Minibinder variants against a phage tail assembly protein

The target is a phage tail assembly protein from bacteria, possibly a single domain of it. Its binding site is mostly helical, a nonpolar surface bordered by charged and polar side chains.

Target sequence: MAVKEFNCNKLKRTFWPFTLKDKVDGDGNVVEKGRKIIVRMPQKQVFEAIKEIQGMEEENATVEDTEAIYRLLAAVLNNNMARVRVTEKDLEDYDIEECTAILEAYMAFVDELKTNPN

Starting design, a minibinder of 67 residues: MMSYEEMIRKFKRILESPEYLSEFMQRFIHRLIRMLESGVEFSEDEQEIFVFAIFMYKLIVRVRAAQ

This is the structural model for those sequences.
Amino acid sequence: MAVKEFNCNKLKRTFWPFTLKDKVDGDGNVVEKGRKIIVRMPQKQVFEAIKEIQGMEEENATVEDTEAIYRLLAAVLNNNMARVRVTEKDLEDYDIEECTAILEAYMAFVDELKTNPN
Amino acid sequence: MMSYEEMIRKFKRILESPEYLSEFMQRFIHRLIRMLESGVEFSEDEQEIFVFAIFMYKLIVRVRAAQ
Repeated sequence: MAVKEFNCNKLKRTFWPFTLKDKVDGDGNVVEKGRKIIVRMPQKQVFEAIKEIQGMEEENATVEDTEAIYRLLAAVLNNNMARVRVTEKDLEDYDIEECTAILEAYMAFVDELKTNPN
Repeated sequence: MMSYEEMIRKFKRILESPEYLSEFMQRFIHRLIRMLESGVEFSEDEQEIFVFAIFMYKLIVRVRAAQ
């Protein structure tokens, strides 16, 4: 019998600190500070969101590319250590270029881990 | 399941629209192509990272091209 134990607590933990945008009123005053979350590497939840978006397109359902960006970003950020729920509504104050920049930064985080052995 | 050759083809197709990709994105995609060409056998979980990257970059290019 193999003696070696597989211990999930010894796996390299990889996480990405992220701060959501402050919420501002119509006068530009901060009414709520952006929440701080710790985002994880892409896992099952994120891949399920990708498959769902792709499945809708294959079934002749049309998903707007901009809507897909918000869905993907919400799924990425919702994949966090504290299980803070992040939805598309939480992202309504973000424009497309902000969403794209965040996704690019997330891929930089993912890339750093793939180039780091173990 | 997408083959390594198909993944490489999809990454190369994304690179055909470099005006929508930052220099970082372009270098990263080239690195991913080299990894797929290296002869290393990746696990199923590792292969899902390549699929995620293809989906995300393809989506970014489409969104930017529509602007």

The binder's third helix lies against target residues including F47, I50, L72, L103 and M107, while its second helix meets the target from E104 to T115. Each round makes one or more substitutions in the best design so far, called the reference. The structures are computed, and every change in binding described here comes from prediction rather than measurement.

Round 1. With M25F and Q67I together, the design is expected to bind about as well as the start. Binder M25, in the second helix, rests on target E104, while Q67 at the chain's end only grazes target I96 and E97. The variant cannot be placed reliably on the target, so contacts offer no explanation. The starting design remains the reference.

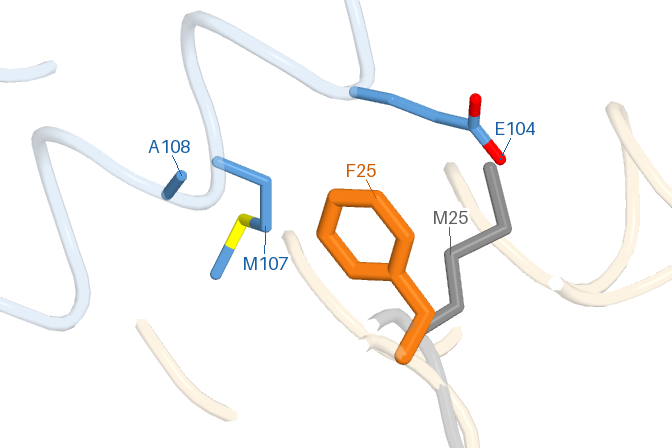
M25F beside target E104, M107 and A108, with the old side chain in gray, the new one in orange and target residues in blue. Only one of the repeated predictions is pictured each time, with dashes for its possible hydrogen bonds; the description keeps to bonds found in a majority of the models.

Round 2. F52M, in the third helix, is expected to give a stronger binder and is carried forward. Phenylalanine touches target P42, V46, F47, I50, V76, Y106 and M107; of these, methionine keeps P42, F47, I50 and M107. A flexible chain may fit this nonpolar pocket more comfortably than a rigid ring. Elsewhere, binder E48 gains a salt bridge to target K51, and binder R64 switches from target E97 to E104.

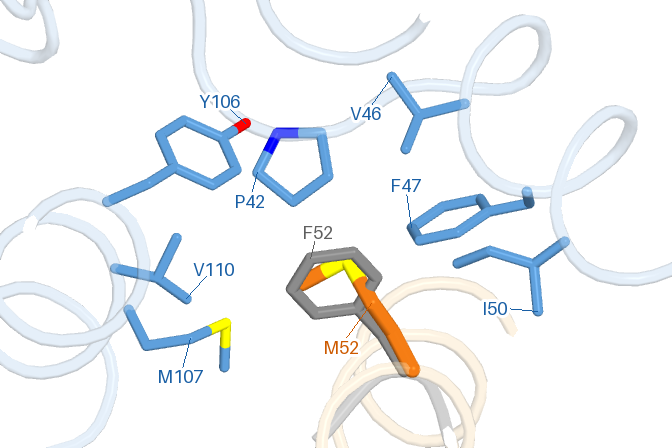
F52M among target P42, V46, F47, I50, Y106, M107 and V110.

Round 3. The R62I variant is expected to be a weaker binder. Arginine at this third-helix position forms salt bridges with target E57 and D65, whereas isoleucine only leans against D65. Losing a positive charge beside these acids is the likely cost, and R62 stays.

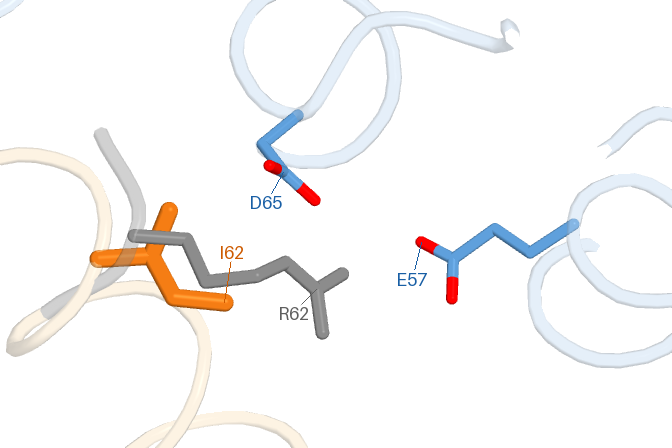
R62I with target E57 and D65.

Round 4. M25S and A53F together are expected to make a much stronger binder, which becomes the reference. Serine hydrogen-bonds to target E104, where methionine simply packs. In the third helix, alanine scarcely reaches target M107, but phenylalanine lies against both M107 and V110. A polar partner for the acid and fuller nonpolar packing could each help, and their shares cannot be separated. Binder R64 also gains a hydrogen bond to target T100, while binder E48 loses its bridge to target K51.

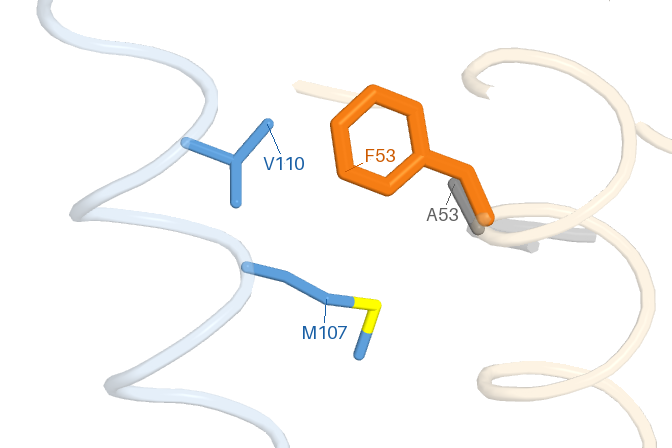
A53F next to target M107 and V110.

Round 5. F24T is expected to yield a stronger binder and is kept. Phenylalanine in the second helix touches target A108, while threonine has no lasting contact, so the position's own contacts do not explain the gain. The effect may be indirect, since binder I49, F50 and F53 pick up contacts with target V110, T115 and D111, respectively.

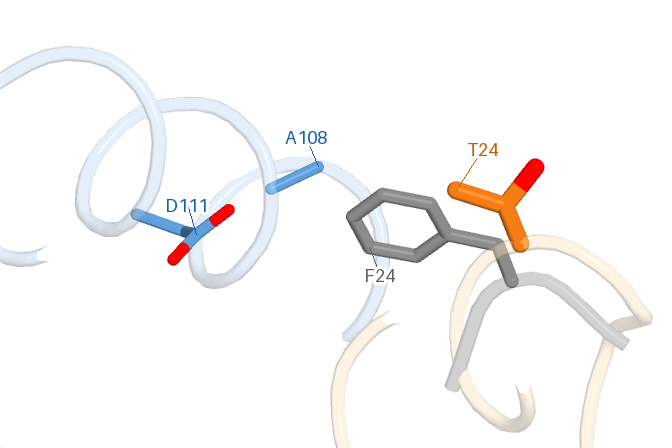
F24T with target A108 and D111.

Round 6. Combining E48R with Q67M is expected to produce a much weaker binder, and neither is kept. Binder residue 48, in the third helix, stays against target F47, and methionine 67 settles onto target I96 and E97, while binder R64 loses its hydrogen bond to target T100. Reversing the charge near target K51 is a plausible cause, but this pair alone cannot establish it.

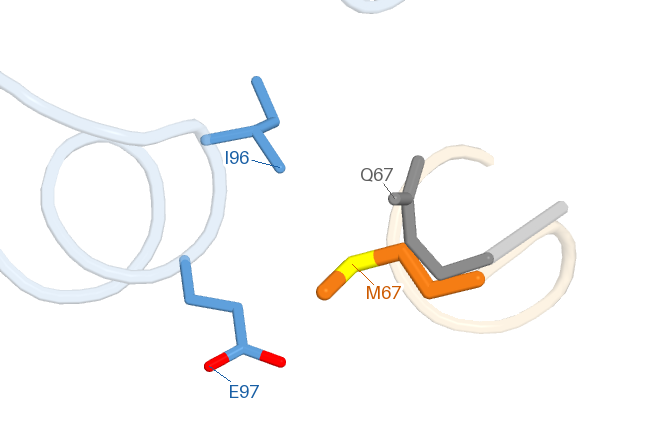
Q67M beside target I96 and E97.

Round 7. R31G with F55E leaves expected binding about level, and the reference stands. Glycine gives up the second helix's salt bridge to target D111. In the third helix, glutamate keeps the phenylalanine's contacts with target I50 and Q54 but loses I53 and L72. New packing elsewhere, including binder I49 on target F47 and binder M56 on target I50, may offset these losses.

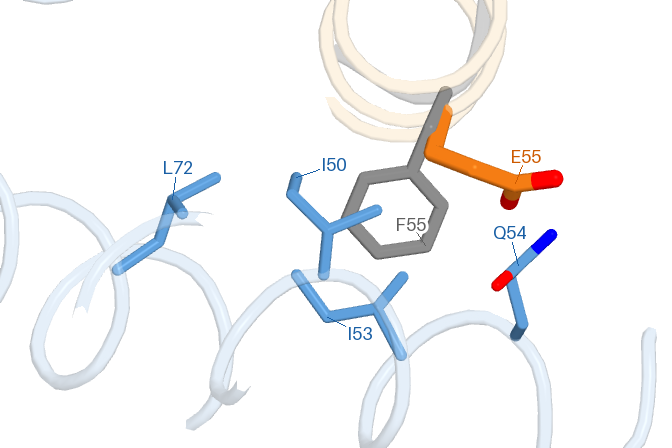
F55E with target I50, I53, Q54 and L72.

Round 8. For R31L, the expectation is a weaker binder, so arginine stays. Leucine trades the salt bridge with target D111 for packing against target T115. The lost bridge may contribute, but glycine also lacks it in round 7 with no net penalty. Leucine may suit this polar edge poorly, or F55E may mask a cost in that earlier pair.

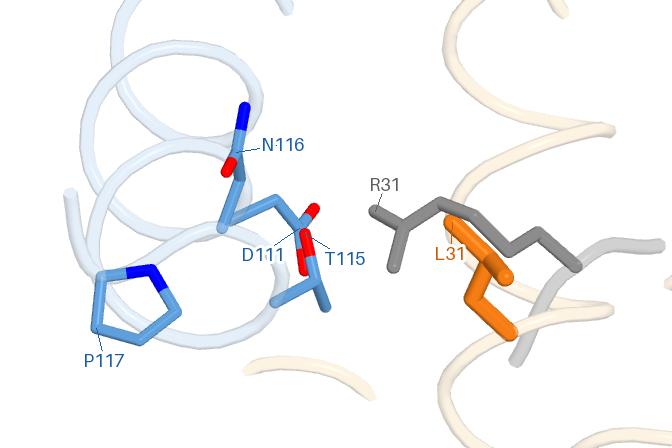
R31L near target D111, T115, N116 and P117.

Round 9. V63L and R64L, at the end of the third helix, are together expected to make a much weaker binder and are dropped. In the reference, valine nestles among target D65, I69 and I96, and arginine bonds with target T100 and E104. The variant sits differently on the target, with L63 against target T62 and L64 lacking a steady partner. Extra bulk at 63, lost polar bonds at 64, or both could be responsible.

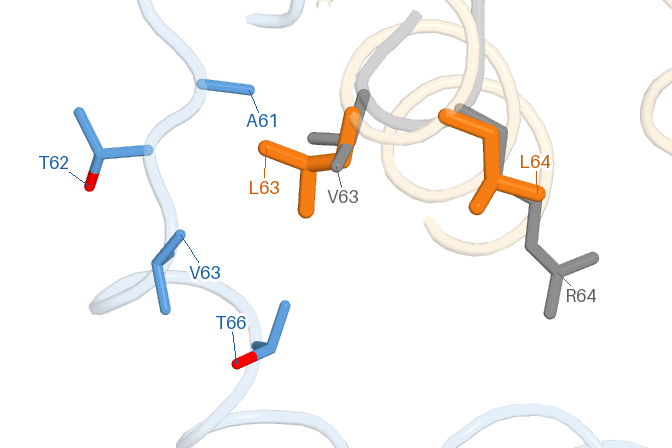
V63L and R64L with target A61, T62, V63 and T66, the reference binder overlaid on the variant's pose.

Round 10. L59H gives a design expected to be a much weaker binder, and leucine is retained. From the third helix, leucine packs against target D65, A68 and I69. Histidine, in an altered pose, touches target M56, D65 and T66 and hydrogen-bonds to T66. The polar ring probably cannot replace an aliphatic chain against target A68 and I69, even with the added bond.

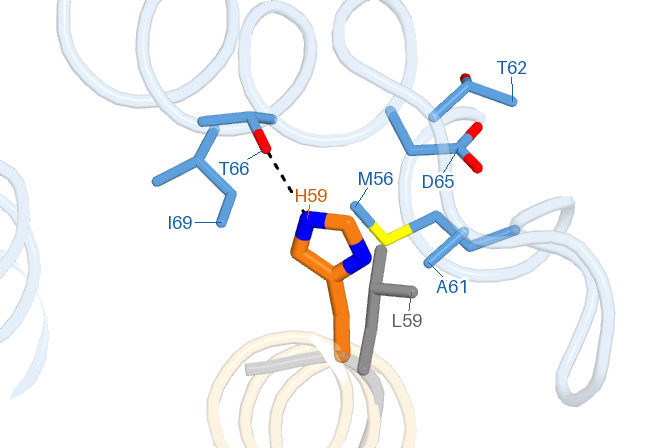
L59H with target M56, D65, T66 and I69, the reference binder overlaid on the variant's pose.

Round 11. With F28W in the second helix, a much weaker binder is expected, and the reference is unchanged. Phenylalanine touches target D111, while tryptophan spreads over target A108, D111, E112 and T115. Meanwhile, binder R31 loses its salt bridge, and binder I49 and F50 come away from target V110 and T115. The larger ring appears to gain its contacts at the expense of its neighbours.

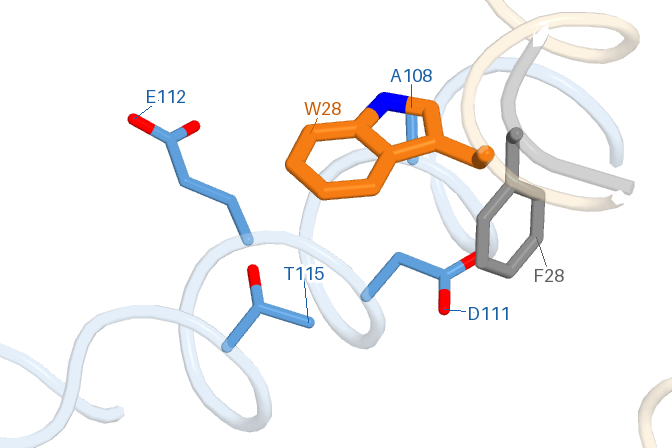
F28W among target A108, D111, E112 and T115.

Round 12. E48D is expected to make neither a stronger nor a weaker binder, and it is not adopted. Aspartate preserves the negative charge and the contact with target F47, suggesting that a shorter acid serves equally well. Binder R62 loses its bridge to target E57 at no evident cost, which hints that its bridge to target D65 matters more.

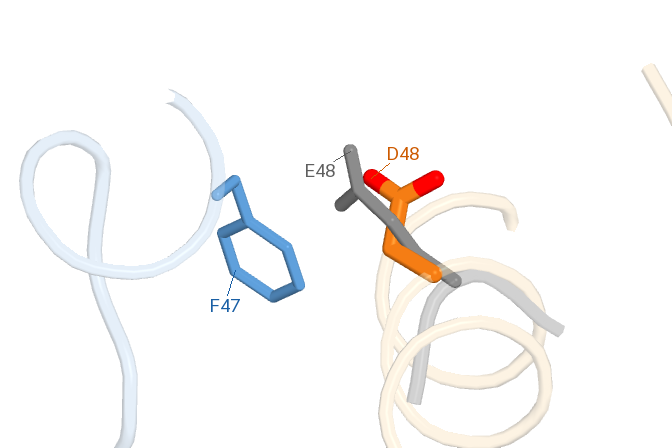
E48D beside target F47.

Round 13. The R64E variant is expected to be a much weaker binder and is set aside. The hydrogen bond to target T100 and the salt bridge to target E104 disappear, glutamate finds no stable contact, and the binder shifts position. Repulsion from this acidic patch is plausible, and the loss of arginine's bonds would also fit round 9.

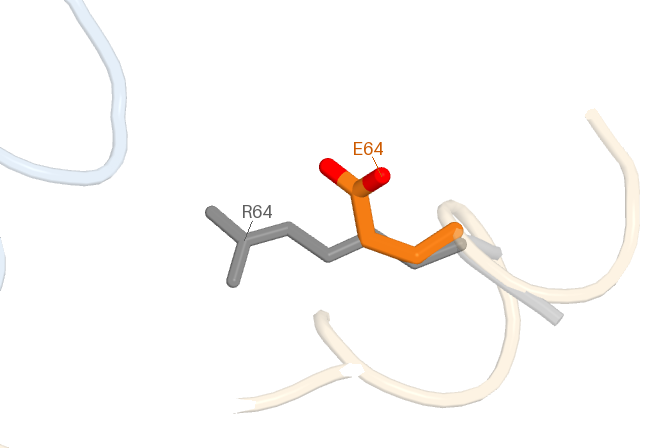
R64E with the reference binder overlaid on the variant's pose and no target residue near enough to draw.

Round 14. E48R, this time alone, is expected to give a much weaker binder, so glutamate stays. The binder adopts another pose, in which residue 48 leaves target F47, hydrogen-bonds to target Q54 and lies close to the positive charge of target K51. Charge repulsion would fit both this result and the tolerance of aspartate. The large loss in round 6 therefore needs no contribution from Q67M.

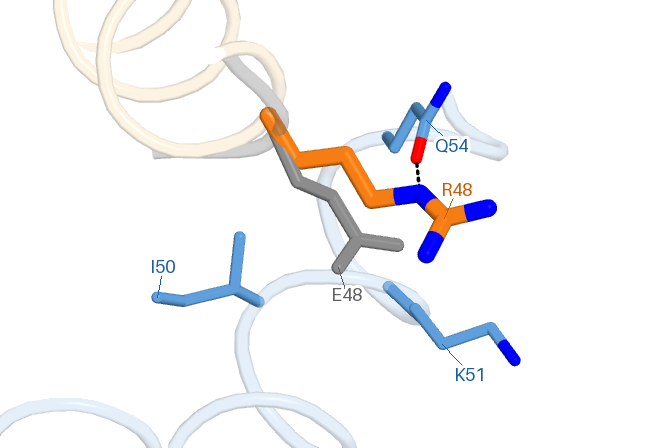
E48R with target I50, K51 and Q54, the reference binder overlaid on the variant's pose.

Round 15. S22A is expected to leave binding essentially unchanged and is not carried forward. Serine, in the loop before the second helix, hydrogen-bonds to target E104 through its side chain and backbone. Alanine keeps only the backbone bond. The hydroxyl seems dispensable, perhaps because binder S25 and R64 also engage that acid.

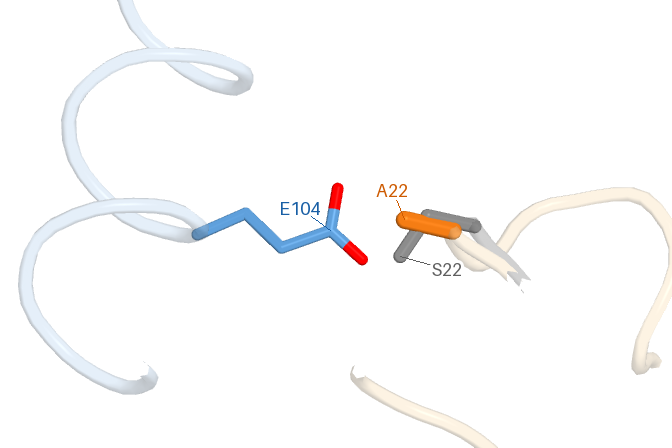
S22A next to target E104.

Round 16. F28M is expected to make a stronger binder, and this design becomes the reference. Methionine maintains the contact with target D111 and also reaches target M107. Further along the second helix, binder R31 and M35 gain contacts with target N116 and P117, respectively. Taken with the tryptophan result, this suggests that a slim, flexible chain lets the helix settle better than a bulky ring does.

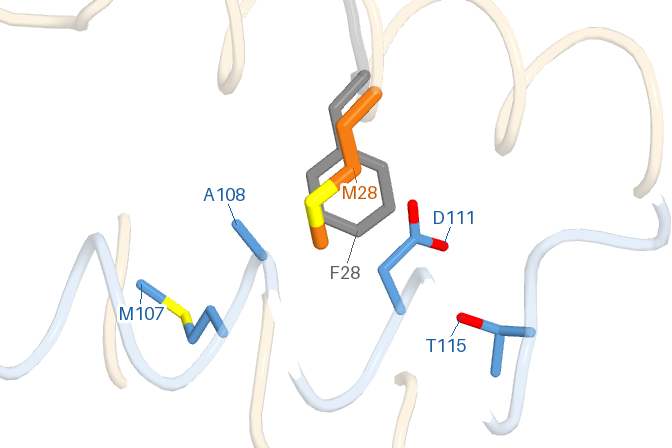
F28M among target M107, A108, D111 and T115.

Round 17. With F53R, the design is expected to be a weaker binder, and phenylalanine stays. The ring covers target M107, V110, D111 and T115. Arginine keeps M107 and D111 and forms a salt bridge with the latter, but binder R31 loses its own bridge to that acid. The substitution seems to surrender nonpolar packing merely to exchange one charge partner for another.

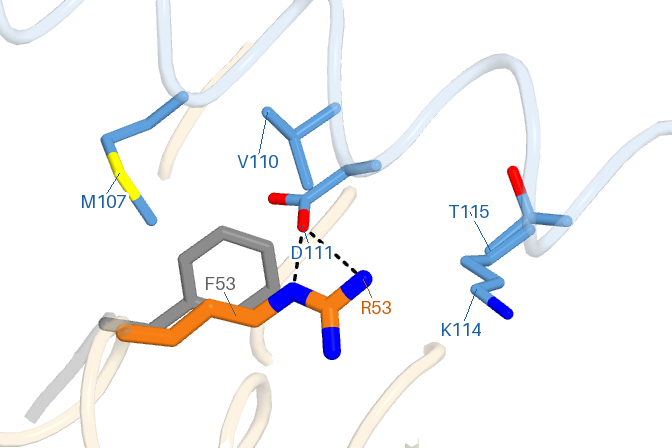
F53R with target M107, V110, D111, K114 and T115.

Round 18. T24F, restoring the starting residue, is expected to give a binder of similar strength, so threonine remains. Phenylalanine rests on target A108, which threonine only brushes, yet this brings no clear benefit. Nor does it undo the gain of round 5. The effect of binder position 24 may depend on its surroundings, which now include M28.

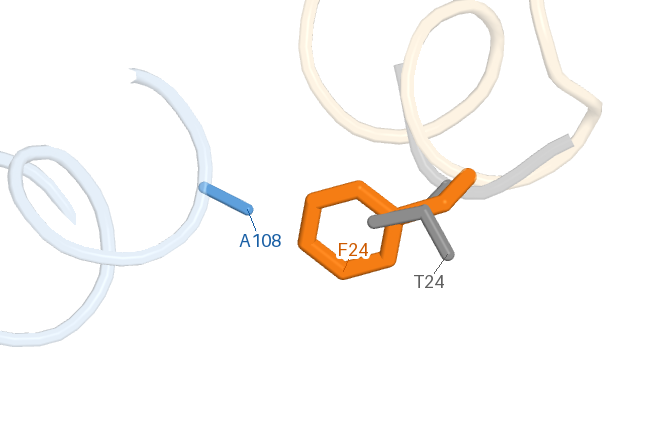
T24F beside target A108.

The best design overall is the reference from round 16, carrying F24T, M25S, F28M, F52M and A53F. It is expected to be a much stronger binder than the start, and its interface is predicted with confidence.

Final sequence: MMSYEEMIRKFKRILESPEYLSETSQRMIHRLIRMLESGVEFSEDEQEIFVMFIFMYKLIVRVRAAQ

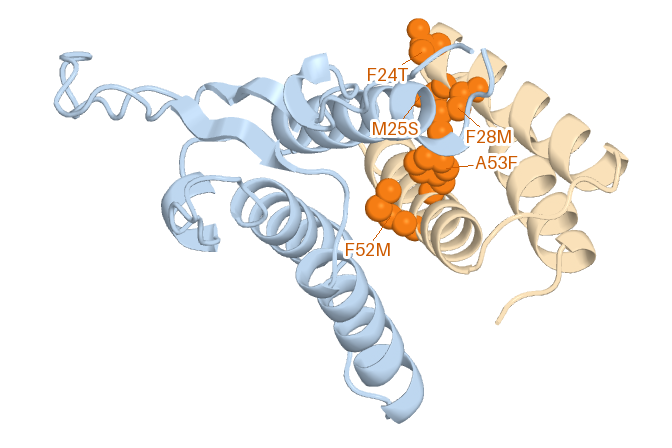
The whole final complex, with the target in pale blue, the binder in pale orange and side chains that differ from the start as orange spheres.

The predictions favor a nonpolar face on the binder's third helix: flexible methionine at 52 against target P42, F47 and I50, phenylalanine at 53 over target M107 and V110, and leucine at 59 against target A68 and I69. Binder I49, M56, I60 and V63 complete this face, though none is varied alone. On the second helix, they favor methionine over an aromatic ring at 28. Serine at 25 suits target E104, although its predicted benefit appears only alongside A53F.

Around that core, the predictions favor complementary charges on the binder: arginine at 62 for target D65, arginine at 64 for target T100 and E104, and an acid at 48 near target K51. Arginine is preferred to leucine at 31, while binder positions 22 and 24 appear more tolerant. The changes to avoid, by these predictions, are charge reversal at 48 or 64, isoleucine at 62, tryptophan at 28, histidine at 59, arginine at 53, and paired leucines at 63 and 64.